# Binder variants against the lactose phosphotransferase system repressor

The target is the lactose phosphotransferase system repressor from the Terrabacteria group.

Target sequence: MSPDEVPTGSAELLNPQARQERIRDRVLELGSARIEDLARELGVSVMTIHRDLDRLADEGWLRKTRGAATAQQSVLFESNVRYRTTQQGDAKKALAGAALEHIDRGQAILLDDSTTSLALARALPESGPLTVITNFLAIVNALAGRPGIELISLGGSYDPHYDAFQGMATCDHIKPLRADTVFISTSAVADGHCYHQSQEAILVKRALLEAAQRRILLVDHTKFRKRALHRVAPLSDFDLVIVDDRISRAELEALREDGVTVQVAALRPGPPES

Starting binder sequence: SKKIKELKMKTKGFRNGEGEDVYILGVSALREGNKQPEVYSRTFEEEQDMINNMKAKLEMYEKDQRQ

This is the structural model for those sequences.
Amino acid sequence: MSPDEVPTGSAELLNPQARQERIRDRVLELGSARIEDLARELGVSVMTIHRDLDRLADEGWLRKTRGAATAQQSVLFESNVRYRTTQQGDAKKALAGAALEHIDRGQAILLDDSTTSLALARALPESGPLTVITNFLAIVNALAGRPGIELISLGGSYDPHYDAFQGMATCDHIKPLRADTVFISTSAVADGHCYHQSQEAILVKRALLEAAQRRILLVDHTKFRKRALHRVAPLSDFDLVIVDDRISRAELEALREDGVTVQVAALRPGPPES
Amino acid sequence: SKKIKELKMKTKGFRNGEGEDVYILGVSALREGNKQPEVYSRTFEEEQDMINNMKAKLEMYEKDQRQ
């Protein structure tokens, strides 16, 4: 390494803000990380890691435990878009693949503010024609400038916690729309209903559901084992529920017994879940 | 465990906007005694892997028909 270069890591990691973002992302990726390991990976002192972790803990990203930092699992933290983006990447890709079977050239589709919908947006064919309508800034960024994609961004009040536009103006923009299909995801599924943690997001999700002829719910298997405070809709409001193949047999059968039309998106090879 | 009475398969292949090749196999399998088919899909990065998976499912179905 030249005298001008930082050992281990990039020049961005010398910046305290960039270093703290790297630490946060690493802890989120691992769920828990030892302080000694973080110091070694980043090429900084243990004291520096402690200082960074104190700030990240104050911001609600994680908590410090004996010699380690553990990702915070609070309802507010779990709704954060950066946390949700790091979760279940393979499952989200499988759900996106299954969803593509229901998208035809020349259609208009609605995508919500879920990281699962973002995975679908990224999986769309590079050529169109297709109209995509979304309130999720990450989807706008992923699709902006794509040939053959007519992108309609739903504006309104921007919430940086969700990276999405919300509020009455957003809902009013949706109301006159008529799309072929809407794809949404939610935080949890239980008792024949889907649930979400943010009331503001739910208002937009419901408006999106009203604006499409066909309604598809994309939920990975973990959503059957989580809780969320606010009911979004009964599963009977959806024409199709797509789940990944790590859903348990009992959970899948319960959906079918309730009359839900279910499609299973198979993951690449990995440990099966019962 | 019940034998497959009806098997339908569909494929899609394309390059997405991230520059990744995507191959999708959709499968609908109606088993003896069931009212609705089991509907599955699987995504592959390589076309040959999708083809191999499809052939394996077809072979299972053909064996079931011979019994």

All structures and outcomes here are computed predictions, not measurements.

## Trial 1

Q: Could the binder swap R15K weaken the interaction with the target?

A: Yes, it is predicted to, and the starting design remains the current lead. Binder R15 rests against target E126, and their backbones share a hydrogen bond. Lysine keeps the positive charge, but this variant cannot be placed reliably on the target, so the cause is unclear.

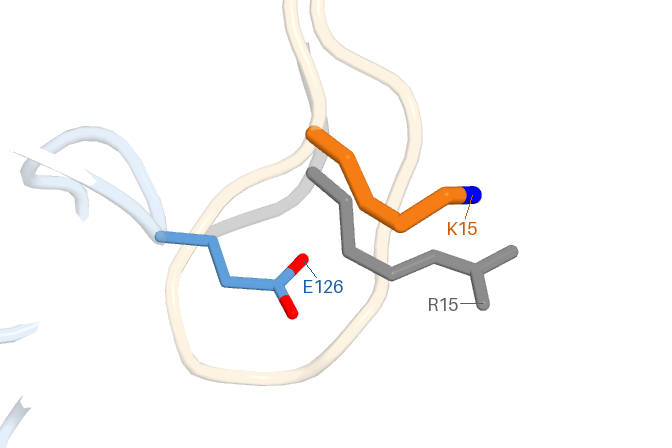
R15K beside target E126, with the old side chain gray, the new one orange and the target blue. Only one of the repeated predictions is pictured each time, with dashes for its possible hydrogen bonds; the text counts only contacts that most of the models share.

## Trial 2

Q: Is S41W bad news for binding?

A: Yes, predicted binding falls. Binder S41, in the third strand, touches target A98 and hydrogen-bonds to the backbone of target V264 and A266. The tryptophan variant has no dependable bound structure; its large ring may not fit where the chains run so close.

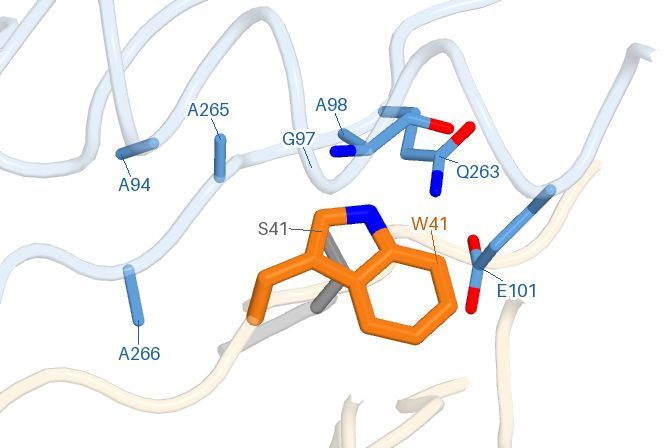
S41W laid onto the earlier design's pose, near target A98, E101, Q263 and A266.

## Trial 3

Q: Is binding lower or higher after E45D?

A: Higher, by prediction, and this becomes the current lead. Binder loop residue E45 lies against target R268 and forms a salt bridge with it. The shorter aspartate keeps the bridge without the packing, which does not itself explain the gain.

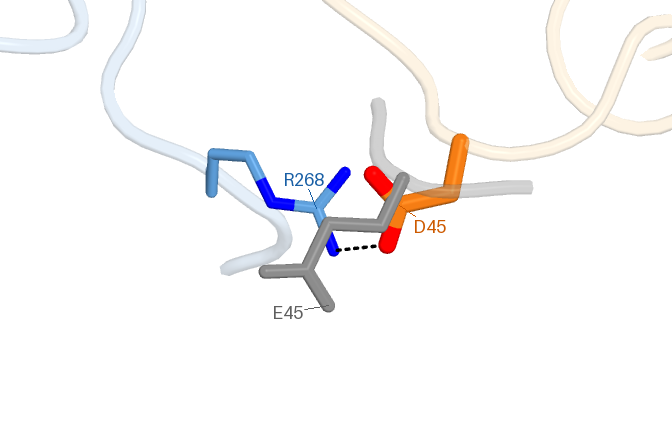
E45D beside target R268.

## Trial 4

Q: Could V39L weaken the interaction?

A: Unlikely; it is predicted to strengthen it, and the swap is kept. Both residues touch target Q263 and pair with the backbone of target V264, but the longer leucine may cover that strand better. Elsewhere, binder K12 gains contact with target E101 as binder I24 and G26 lose it.

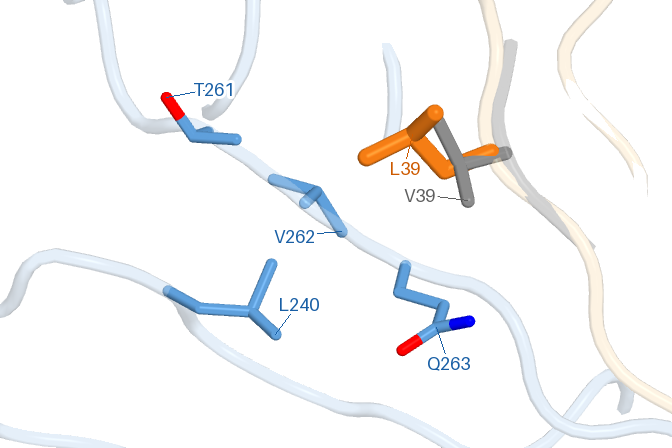
V39L near target L240, T261, V262 and Q263.

## Trial 5

Q: Is T43Q bad news for binding?

A: Neither good nor bad in the prediction, so the current lead stands. Binder T43 only grazes target G97 and R268. Glutamine reaches further, meeting target G97 and hydrogen-bonding to the backbone of target K93, without evident benefit.

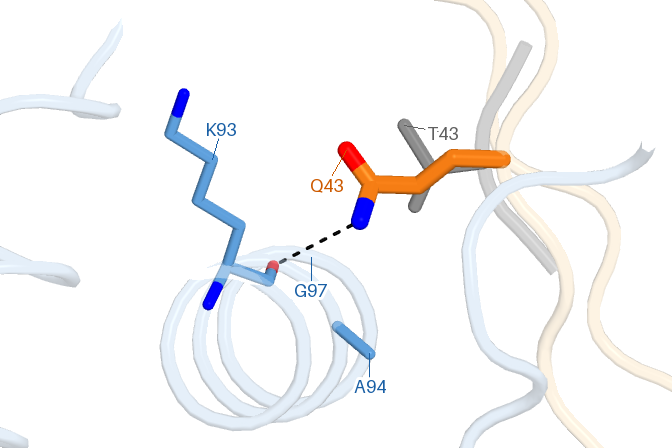
T43Q near target K93, A94 and G97.

## Trial 6

Q: Is binding lower or higher after R42Y?

A: Predicted binding is higher, and the swap joins the current lead. Binder R42 contacts target A266; tyrosine keeps that contact and adds target P269. Aromatic rings often sit well against proline, which may help here. Binder T43 also gains a backbone hydrogen bond with target A266, and binder F44 meets target P269.

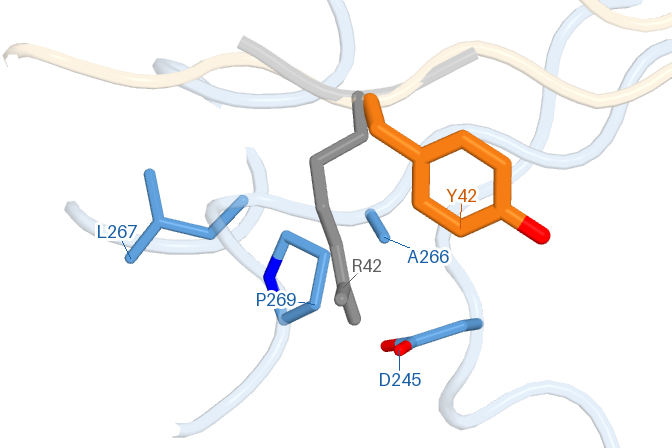
R42Y near target D245, A266, L267 and P269.

## Trial 7

Q: Could F44Y weaken the interaction?

A: Unlikely; it is expected to stay similar, and F44 stays. With the added hydroxyl, this third-strand ring contacts target R268 instead of P269, and binder Y42 also leaves that proline. The exchange appears to be roughly even.

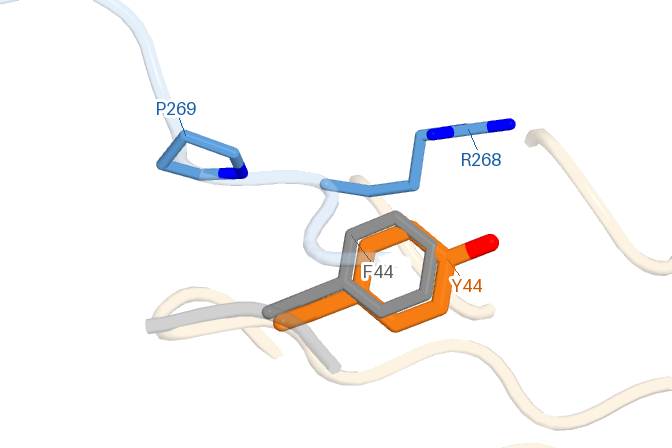
F44Y beside target R268 and P269.

## Trial 8

Q: Is A29I+K57V bad news for binding?

A: No, the prediction is good news, and both swaps carry forward. Neither original residue has a lasting target contact. Now binder I29, in the second strand, rests against target P272, while V57, in the binder's helix, brushes target P271 and P272.

Binder Y40 also reaches target P272, and binder R31 forms a salt bridge with target E273, though binder E38 brings a like charge close to it. The P269 contacts and backbone bond gained in trial 6 disappear. Nonpolar cover for the target's proline-rich tail may explain the gain, but neither swap can be credited alone.

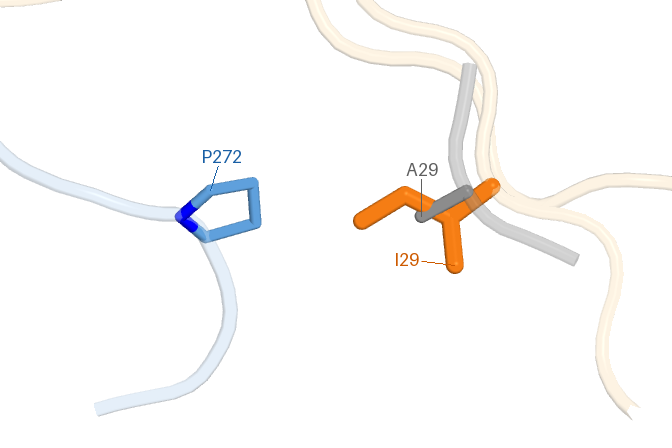
A29I beside target P272.

## Trial 9

Q: Is binding lower or higher after K12N?

A: Neither; predicted binding is essentially the same, and K12 stays. This first-strand lysine hydrogen-bonds to the backbone of target L100, E101 and I103 and forms a salt bridge with target D104. The shorter, neutral asparagine loses all of these. New contacts from binder I24 and S41 to target E101 may compensate.

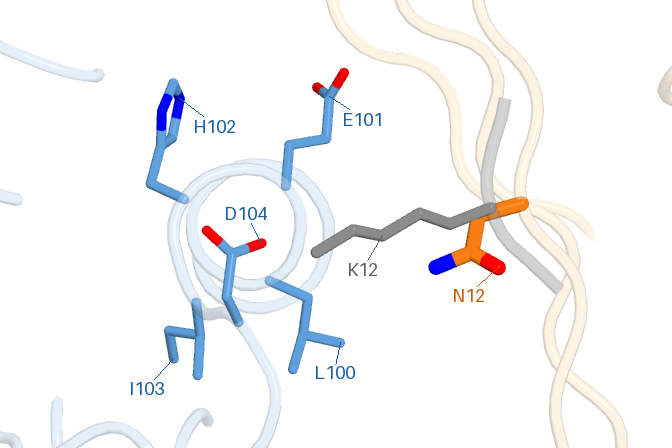
K12N near target L100, E101, I103 and D104.

## Trial 10

Q: Could F14L weaken the interaction?

A: Unlikely; modelled binding stays similar, and the current lead is unchanged. On the binder's first strand, leucine touches target L100 and P125 just as phenylalanine does. This patch seems to accept a nonpolar side chain with or without a ring.

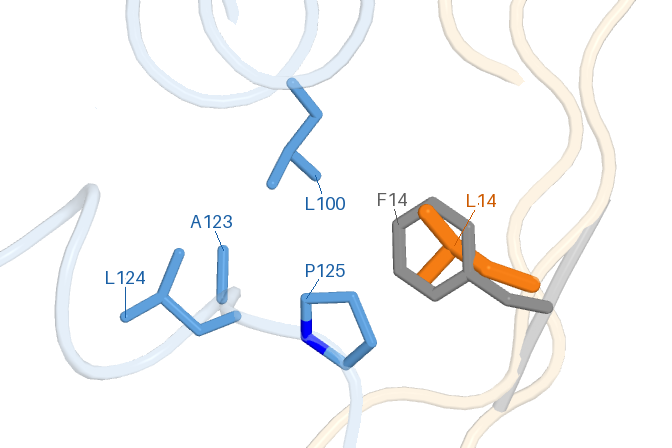
F14L near target L100, A123, L124 and P125.

## Trial 11

Q: Is E18F bad news for binding?

A: It is predicted to be neither good nor bad, and is not kept. Binder loop residue E18 hardly reaches target R122, whereas phenylalanine lies against it. Rings can pair favorably with arginine, but the salt bridge from binder R31 to target E273 is lost, and no net gain appears.

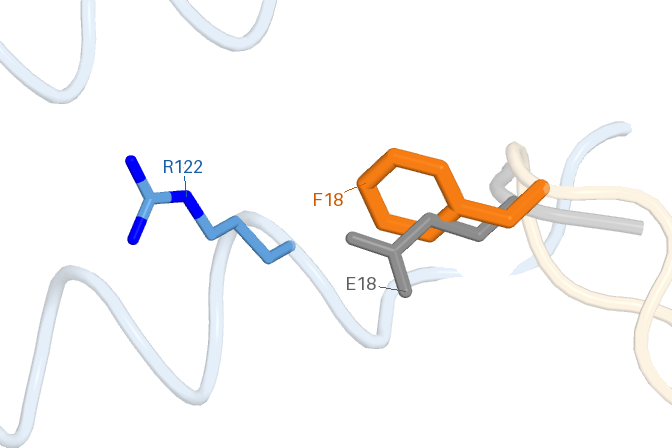
E18F beside target R122.

## Trial 12

Q: Is binding lower or higher after S41V?

A: Lower, by prediction, so serine stays. Valine preserves the contacts with target A98 and Q263 and the backbone bonds to target V264 and A266. Elsewhere, binder K12 loses its hydrogen bond to target E101, and binder R31 its salt bridge, but both losses are tolerated in trial 10. Together with S41W, this suggests a tight site that suits a small, polar side chain.

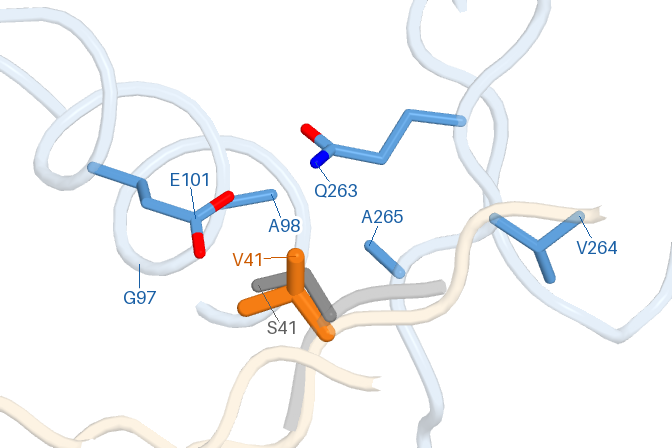
S41V near target A98, E101, Q263 and V264.

## Trial 13

Q: Could R15K+N52D weaken the interaction?

A: Unlikely; it is computed to stay similar, and neither swap is kept. Binder K15 holds the backbone bond to target E126 but lacks arginine's packing there. Position 52, in the binder's helix, has no lasting target contact either way. The contrast with trial 1 could reflect the swaps adopted since then, or N52D.

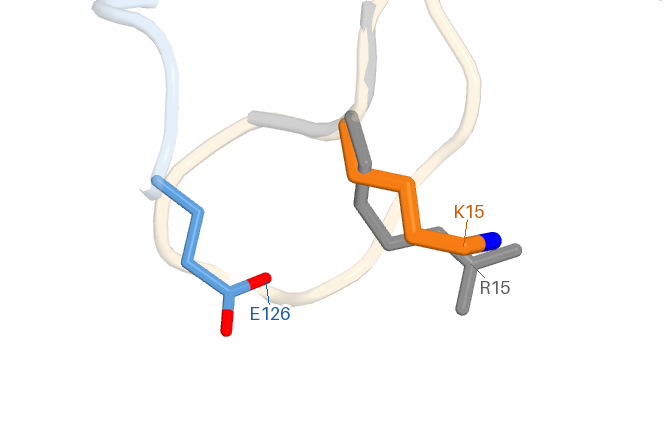
R15K beside target E126.

## Trial 14

Q: Is R15L+N16Y bad news for binding?

A: Yes, predicted binding is far worse, and the current lead stands. Binder Y16 touches target A123 as asparagine does, but binder L15 only skims target P125 and E126. The backbone bonds from binder position 15 to target E126 and from binder G17 to target L124 both vanish. Losing this pairing plausibly explains the drop, though either swap, or both, could be responsible.

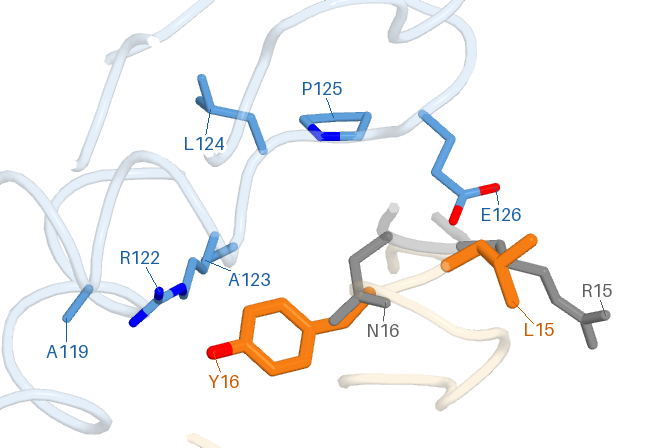
R15L+N16Y near target A123, L124, P125 and E126.

## Trial 15

Q: Is binding lower or higher after Y40V?

A: Neither; the prediction is about the same, and Y40 stays. This binder tyrosine spans target V264 and P272, while the smaller valine keeps only the proline contact. Binder E38 also parts from target R256. The ring's extra reach appears dispensable.

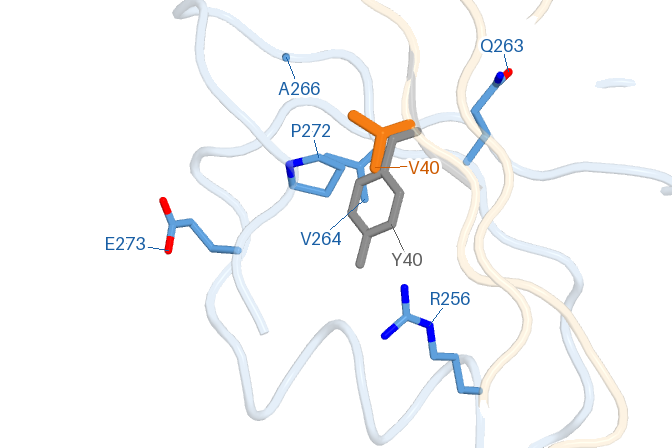
Y40V near target R256, V264, P272 and E273.

## Trial 16

Q: Could N53Q weaken the interaction?

A: Unlikely; it is expected to stay similar, and the swap is not kept. From the binder's helix, N53 touches target G270 and hydrogen-bonds to its backbone. Glutamine does both and also reaches target P269, so either amide seems to serve.

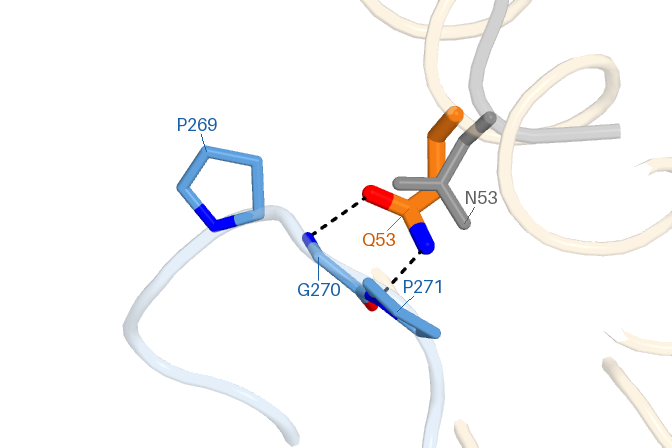
N53Q near target P269, G270 and P271.

## The best design

The overall best carries A29I+V39L+R42Y+E45D+K57V and is predicted to bind far better than the start.

Final sequence: SKKIKELKMKTKGFRNGEGEDVYILGVSILREGNKQPELYSYTFDEEQDMINNMKAVLEMYEKDQRQ

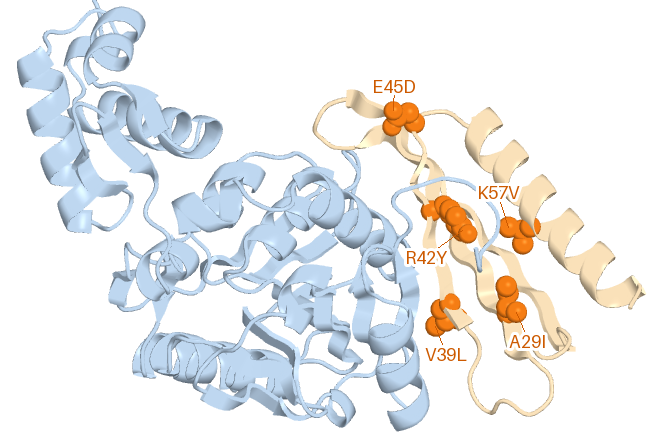
The whole final complex, with the target pale blue, the binder pale orange and the side chains that differ from the start as orange spheres.

## What this target wants from a binder

The predictions favor backbone pairing in two regions: binder positions 39 and 41 along target V264 and A266, and binder positions 15 and 17 along target E126 and L124. On the binder, they prefer leucine to valine at 39, a small serine at 41 and tyrosine to arginine at 42. Arginine is the safest choice tested at 15. Aspartate is favored over glutamate at 45, although its salt bridge is not among the final design's steady contacts.

They also favor nonpolar side chains near target P271 and P272, supplied by binder I29 and V57 as a pair. Binder position 14 covers target L100 and P125 with either phenylalanine or leucine. Binder positions 12, 18, 40, 43, 44 and 53 tolerate the swaps tried, even when contacts come or go.

The predictions argue against bulky or branched side chains at binder position 41, and against changes around binder positions 15 and 16 that disrupt backbone pairing with the target loop.